Scientist: The target is a metallopeptidase domain-containing protein: MSDYPLISQLKEASDYDKIFNLVKRTVEKTISRRRAGLSLVLTEIPNHIGAYFVEGGNNIYMNITILNAMKQLTTTKEEFNSFVYSILTHEYLHSLGYSEETLVRPLVKKICEEHFGPGHKTSTISSHELYSIYPKLRNLGPGRENNQNFKVIDNFDKSSMSYIG

The starting design is an 87-residue minibinder: SKFVKELEKVENSKEFKKFVEKNYRKLWKFLKKNRKILEKLLNDEQKEALASFLAVQPGVSPYYIFSGDFAEIMLSIVKILLRELRR

Computed backbone of the complex, before any changes:
């Protein structure tokens, strides 16, 4: 039996909703906070930004250029899912009102280490700058914002409907 | 004033990345307030970087992935502004 039972669930996650279910459960277990009603939007964003959340809104925006690059640069499904988990945890904390990077970054690290272990890829990604781990991301150039080319992920945050029933 | 004093101490892109992590909203507002001054002083590459930085407003909370090249350009913009404001 593993000391980190959620690793297998992260490894097997087949879509963004399943990864986000892990984000919500792990955040709630560590800080006793949760919310619902979030959407995930993949869109073109300047490449110095991996994702963002609009304060007061309901959308997490993820950089589609970075996401597609990470699909090519990661070597396992677990590694890719670890990247997605880490960046979604970061933005989920923002959606809960934790706006300061100096608070959020250590908190993501704490959550990752607590639930996946300090040696796990989620912990590595949350503890280092992404370009340091994946230097080939420099090949993408500066990018641009293009709000006309976006993809809303249809099956996202479904587990927020965890009613008894 | 304390913000500007701390900003003046930033000498390289590594220090700048750490500064942004601590001071994103203040830096965003500082550059936004002085955008018209900067547009008269900056070259096209610097203007593009400034526009990219300002495109994500302080009411958003970004996951930053700064390259050294972008951080160097942004630091040069900051230094140009600080020199201009001292006149």
């Amino acid at each position: 039996m593993s000391d980190y039972p959620l690793i297998s669930q992260l490894k097997e996650a087949s879509d963004y909703d399943k990864i986000f279910n892990l984000v919500k459960r792990t955040v709630e277990k560590t800080i006793s906070r949760r919310r619902a009603g979030l959407s995930l939007v993949l869109t073109e964003i300047p490449n110095h930004i991996g994702a963002y959340f609009v304060e007061g809104g309901n959308n997490i925006y993820m950089n589609i250029t970075i996401l597609n690059a990470m699909k090519q640069l990661t070597t396992t499904k677990e590694e890719f899912n670890s990247f997605v988990y880490s960046i979604l945890t970061h933005e989920y904390l923002h959606s809960l009102g934790y706006s300061e990077e100096t608070l959020v970054r250590p908190l993501v690290k704490k959550i990752c280490e607590e639930h996946f272990g300090p040696g796990h890829k989620t912990s590595t990604i949350s503890s280092h700058e992404l370009y340091s781990i994946y230097p080939k991301l420099r090949n993408l150039g500066p990018g641009r914002e293009n709000n006309q080319n976006f993809k809303v992920i249809d099956n996202f945050d479904k587990s927020s409907m965890s009613y008894i029933g | 004033s304390k913000f500007v004093k701390e900003l003046e101490k930033v000498e390289n892109s590594k220090e700048f990345k750490k500064f942004v992590e601590k001071n994103y909203r203040k830096l965003w507002k500082f550059l936004k307030k002085n955008r018209k001054i900067l547009e008269k002083l900056l070259n096209d590459e610097q203007k593009e970087a400034l526009a990219s930085f300002l495109a994500v407003q302080p009411g958003v909370s970004p996951y930053y992935i700064f390259s050294g090249d972008f951080a160097e350009i942004m630091l040069s913009i900051v230094k140009i502004l600080l020199r201009e404001l001292r006149r």

How does it sit?

Colleague: Every structure and effect described here is computed rather than measured. The binder's strand, Val60 to Tyr64, pairs with the target's strand at Gly50 to Phe53. The following loop sets Ile65 against target Ile66, Leu130 and Tyr131, while the binder's helices add salt bridges.

Scientist: Is Lys22Asn in the binder's second helix, with Pro62Ile in its strand, a gain or a loss for binding?

Colleague: A wash, by prediction. Ile62 rests on target Ile49 as proline does, while Asn22 only grazes target Thr102, and binder Glu21 loses its salt bridge. The starting design remains the template, the best so far, on which each variant is built.

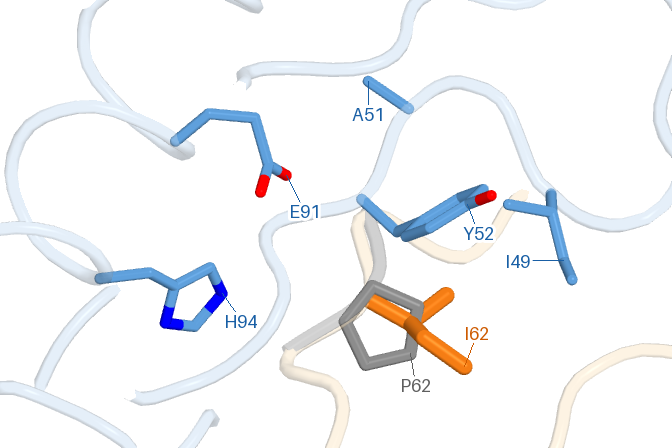
Pro62Ile, with the old side chain gray, the new one orange, and target residues including Ile49 and His94 blue. Throughout, dashed lines are the polar contacts of just the one model drawn; a bond that most other predictions lack is treated as absent in the text.

Scientist: Characterise the outcome of Glu21Gln, in the second helix.

Colleague: Improved predicted binding, so this becomes the template. Glutamine still lies against target Arg105 but gives up the salt bridge. Binder Tyr24 gains a hydrogen bond to target His48 and the strand's contacts shift, so the benefit may be indirect.

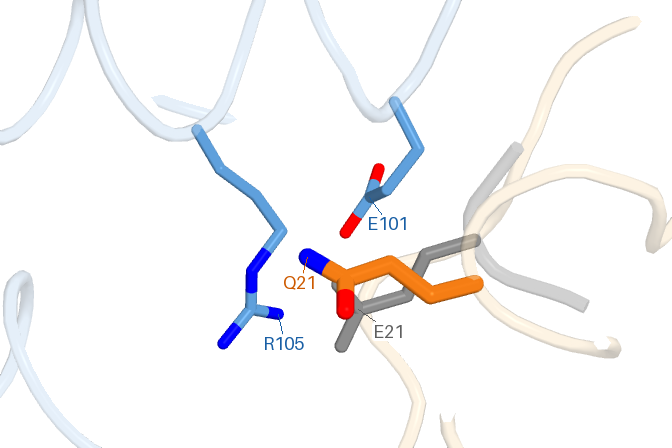
Glu21Gln beside target Glu101 and Arg105.

Scientist: Do Lys17Met and Phe70Gly, in the second and fourth helices, bring stronger binding?

Colleague: No, predicted binding weakens sharply, with no reliable placement of the binder. In the template, Lys17 only brushes target Glu129, while Phe70 leans on target His48. Glycine removes that ring and may loosen the helix, though either change could be responsible.

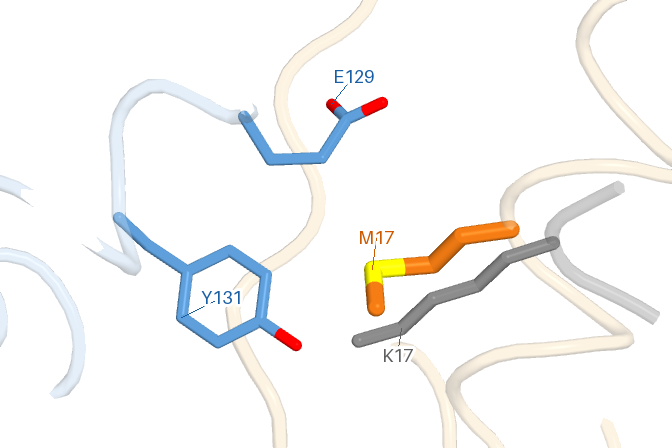
Lys17Met beside target Glu129 and Tyr131.

Scientist: Is binding worse or better with Phe66Trp, in the loop after the strand?

Colleague: Worse, as modelled. Either ring meets target His48, so the local contact doesn't explain it. Elsewhere the strand regains a backbone bond, but Gln21 and Tyr24 let go of target Arg105 and His48.

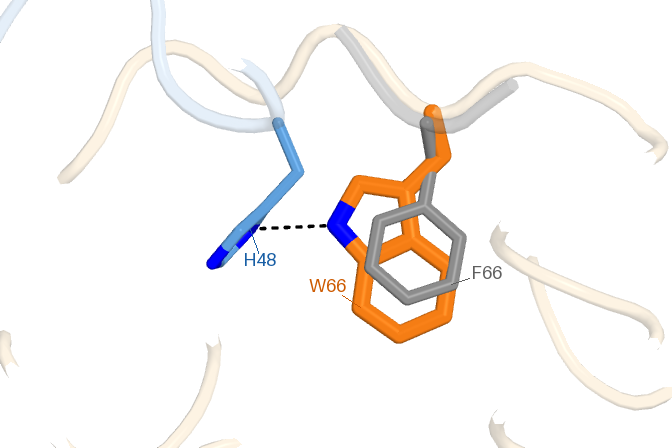
Phe66Trp beside target His48.

Scientist: Does Phe53Gln, in the binder's third helix, help or hurt?

Colleague: It is predicted to hurt. A ring resting on target His48 gives way to a hydrogen bond, and binder Tyr24 loses that histidine. The polar contact seems a poor substitute for aromatic packing.

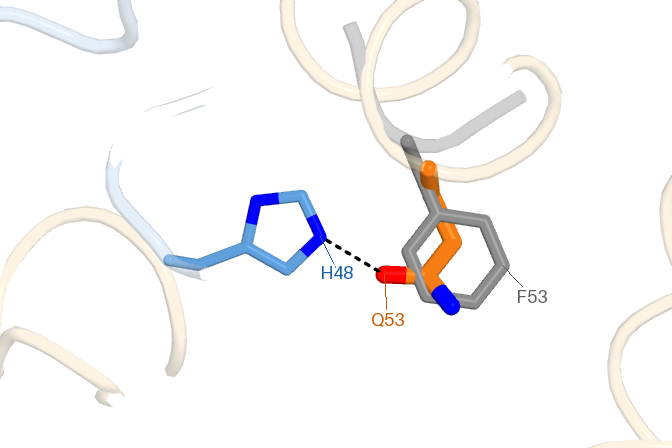
Phe53Gln beside target His48.

Scientist: Is Phe53Thr, with Tyr64Asn in the strand, a gain or a loss?

Colleague: A large predicted loss, leaving the binder's position uncertain. Two rings go: Phe53 from target His48, and Tyr64 from light contact with target His48 to Gly50, Glu101 and Arg105. Their effects can't be separated.

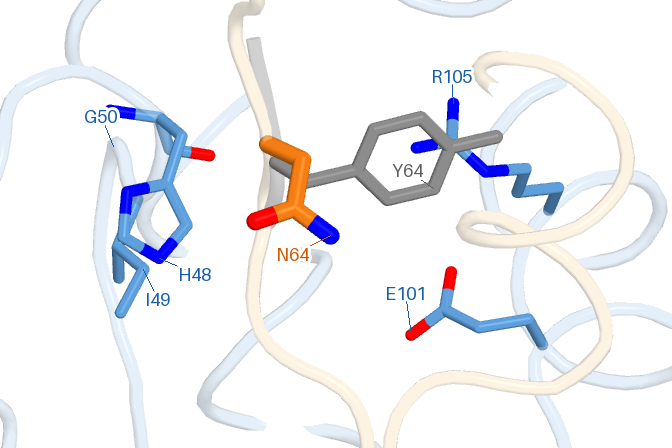
Tyr64Asn among target His48, Ile49, Glu101 and Arg105.

Scientist: How would you characterise Val60His, at the strand's start?

Colleague: Impaired binding, in the prediction. Valine touches target His94 and Ser99, whereas histidine lies on target Tyr52 and Val54 and bonds to the backbone between them. Binder Tyr24 and Ser61 lose hydrogen bonds, which may outweigh the new contacts.

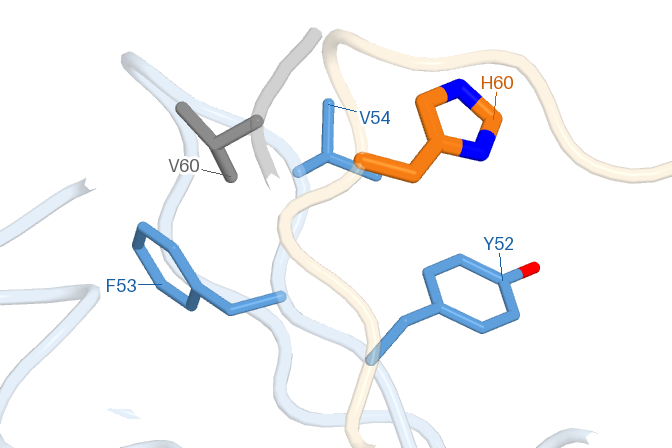
Val60His, with the old binder laid onto the new pose, beside target Tyr52, Phe53 and Val54.

Scientist: Does Tyr64Phe bring stronger binding than the template's?

Colleague: No, predicted binding roughly matches it, and the template stays. Light contacts become packing against target Ile49 and a backbone hydrogen bond to target Arg105, while binder Tyr24 loses its hold. The hydroxyl appears dispensable.

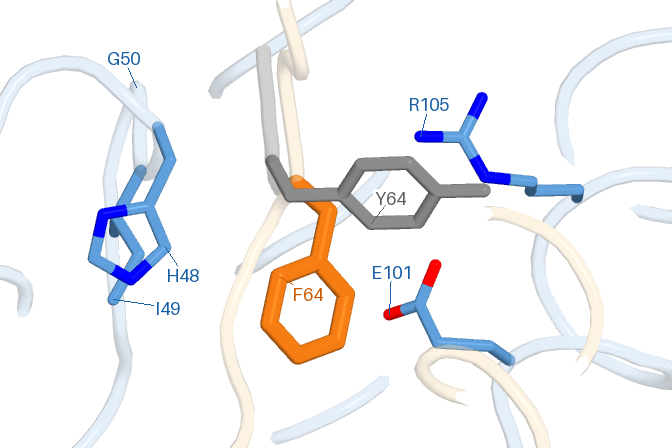
Tyr64Phe among target His48, Ile49, Glu101 and Arg105.

Scientist: Is binding worse or better with Ser61Lys in the strand and Ile65Phe just beyond it?

Colleague: Far worse by prediction, with no dependable pose. The template's Ser61 sits against target His94 and Glu101, and its Ile65 nestles among target Gly50, Ile66, Leu130 and Tyr131. Either larger replacement might crowd its site.

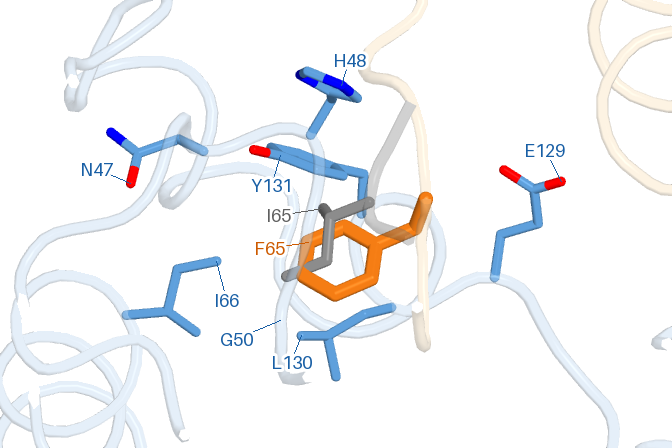
Ile65Phe among target His48, Ile66, Leu130 and Tyr131.

Scientist: Does Phe53Arg help or hurt?

Colleague: It is expected to hurt badly, and no convincing complex emerges. A flexible, charged chain replaces the ring on target His48. As with glutamine, lost hydrophobic packing is a plausible cause, possibly within the binder too.

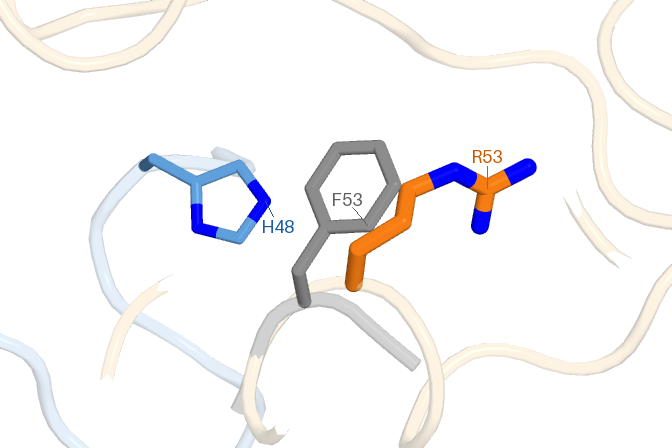
Phe53Arg beside target His48.

Scientist: Is Ser52Arg in the third helix, with Ile65Phe, a gain or a loss?

Colleague: A heavy predicted loss, again without a trustworthy pose. Ser52 hydrogen-bonds to the backbone of target Pro142, where arginine may not fit. Both variants carrying Ile65Phe fare badly, which casts suspicion on it without isolating it.

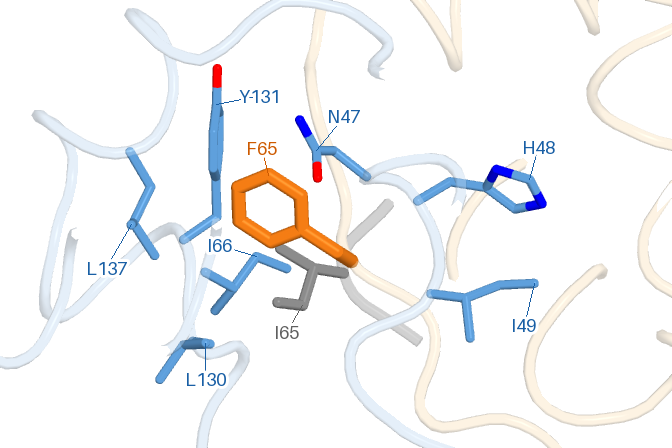
Ile65Phe among target Ile66, Leu130, Tyr131 and Leu137.

Scientist: Characterise Lys2Glu with Tyr24Trp, in the first and second helices.

Colleague: Improved computed binding, and both join the template. Neither new residue keeps steady contact with the target, so Tyr24's bond to target His48 is gone. Binder Arg25 and Gly59 now engage target Glu55, but that also happens in losing variants, so the contacts leave the gain unexplained.

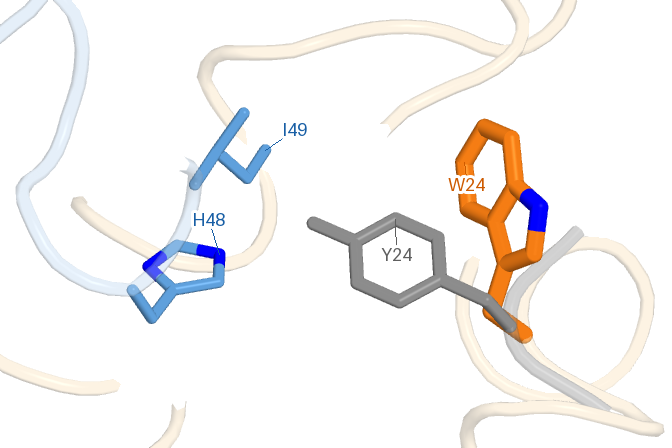
Tyr24Trp with target His48 and Ile49.

Scientist: Does Tyr64Glu bring stronger binding?

Colleague: No, modelled binding weakens greatly. The backbone bond to target Arg105 survives, but packing against target His48 and Ile49 disappears. The site seems to need a ring, and nearby target Glu101 may repel a carboxylate.

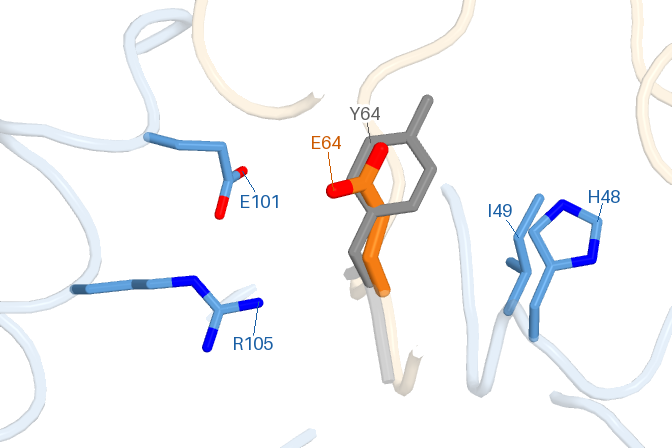
Tyr64Glu among target His48, Ile49, Glu101 and Arg105.

Scientist: Is binding worse or better with Lys22Arg and Phe66Tyr?

Colleague: Worse, by prediction. Arg22 reaches target Thr102, which the template's lysine doesn't, and Tyr66 keeps the contact with target His48. Binder Lys17 loses its salt bridge to target Glu129, a possible cost that can't be assigned to either change.

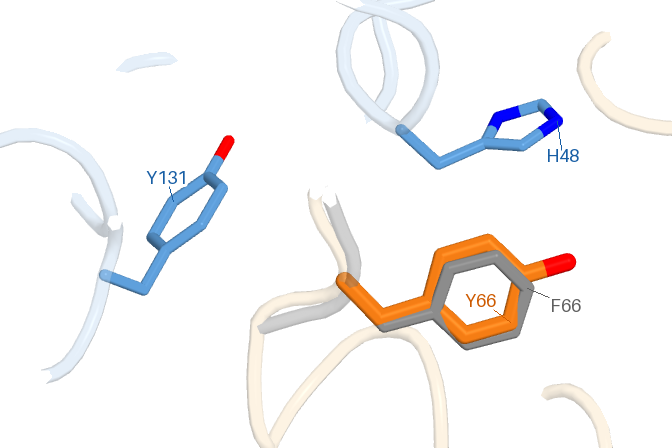
Phe66Tyr beside target His48 and Tyr131.

Scientist: Do Ser61Asn and Ile65Asn help or hurt?

Colleague: They hurt predicted binding severely. Both keep their backbone pairing, but position 61 loses its hydrogen bond to target Glu55. Asn65 bonds to target Asn47 yet gives up packing on target His48 to Gly50 and Ile66. An amide probably suits that largely hydrophobic pocket poorly.

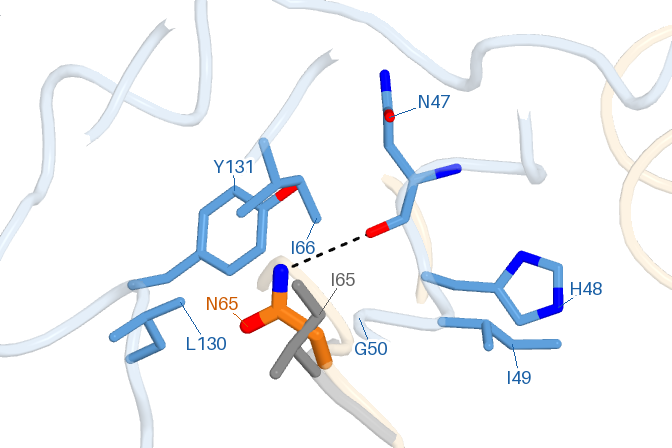
Ile65Asn among target Asn47, Ile66, Leu130 and Tyr131.

Scientist: Is Val56Phe in the loop before the strand, with Tyr63Lys in the strand, a gain or a loss?

Colleague: A large computed loss. Phe56 adds target Ile45 and Tyr52 to valine's contacts. Lys63 keeps tyrosine's backbone bonds but loses packing on target Gly50 and Arg105, and puts a positive charge near that arginine. Repulsion is plausible, though Phe56 may contribute.

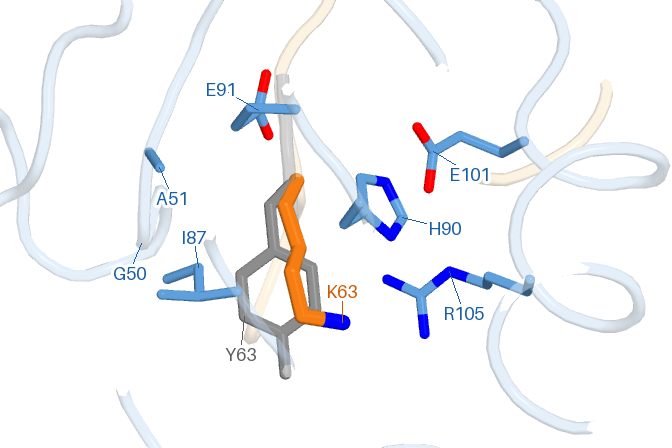
Tyr63Lys among target Ile87, His90, Glu91 and Arg105.

Scientist: Characterise Tyr64Phe and Phe66Trp together.

Colleague: Greatly improved predicted binding, and both are kept. Phe64 retains tyrosine's contacts and adds target Glu101, while Trp66 stays on target His48. Binder Val56 and Ile65 gain target Tyr52 and Asn47. Separately, on the earlier template, Tyr64Phe is neutral and Phe66Trp harmful, so the gain may depend on their pairing or on the intervening changes.

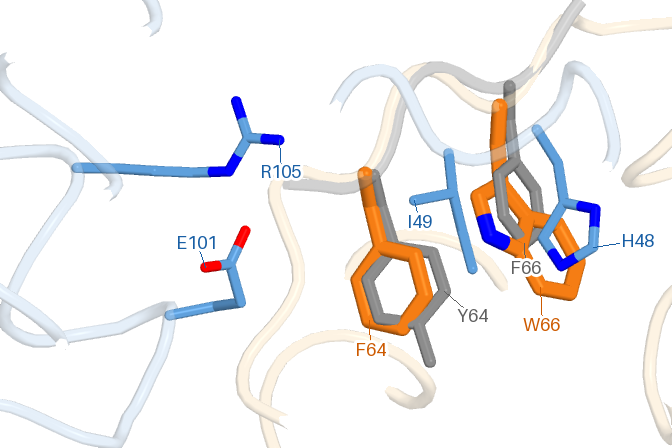
Tyr64Phe and Phe66Trp among target His48, Ile49, Glu101 and Arg105.

Scientist: Which design is best overall?

Colleague: The one carrying Lys2Glu, Glu21Gln, Tyr24Trp, Tyr64Phe and Phe66Trp. It has a confidently modelled interface and is predicted to bind far better than the start: SEFVKELEKVENSKEFKKFVQKNWRKLWKFLKKNRKILEKLLNDEQKEALASFLAVQPGVSPYFIWSGDFAEIMLSIVKILLRELRR

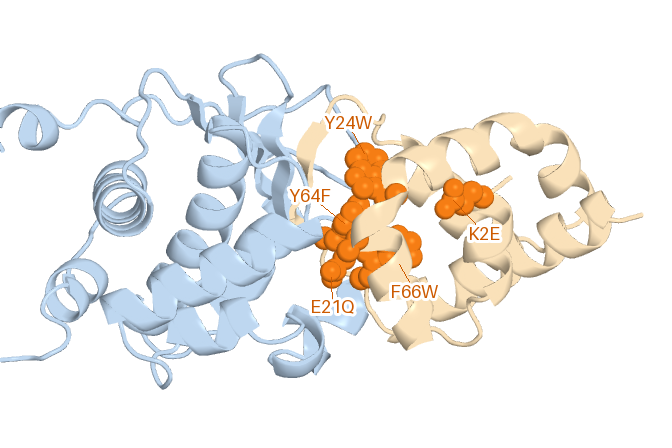
The final complex, with the target pale blue, the binder pale orange, and side chains that differ from the start as orange spheres.

Scientist: What does this target want from a binder?

Colleague: The predictions favor a strand paired with the target's own, carrying valine at binder position 60, a small serine at 61 and tyrosine at 63, against target Ile87 and His90. Next come a ring at 64 and isoleucine at 65, filling the hydrophobic pocket. Aromatics at binder positions 64, 66 and 70 gather around target His48, with Phe64 and Trp66 doing best together. Binder Phe53 is worth keeping, although it ends without a steady target contact, whereas the salt bridge from position 21 is expendable.

They disfavor polar or charged replacements for the rings at 53 and 64, and histidine at 60. On the weaker evidence of paired changes, they also argue against lysine at 63, glycine at 70, and a bulkier or polar residue at 65.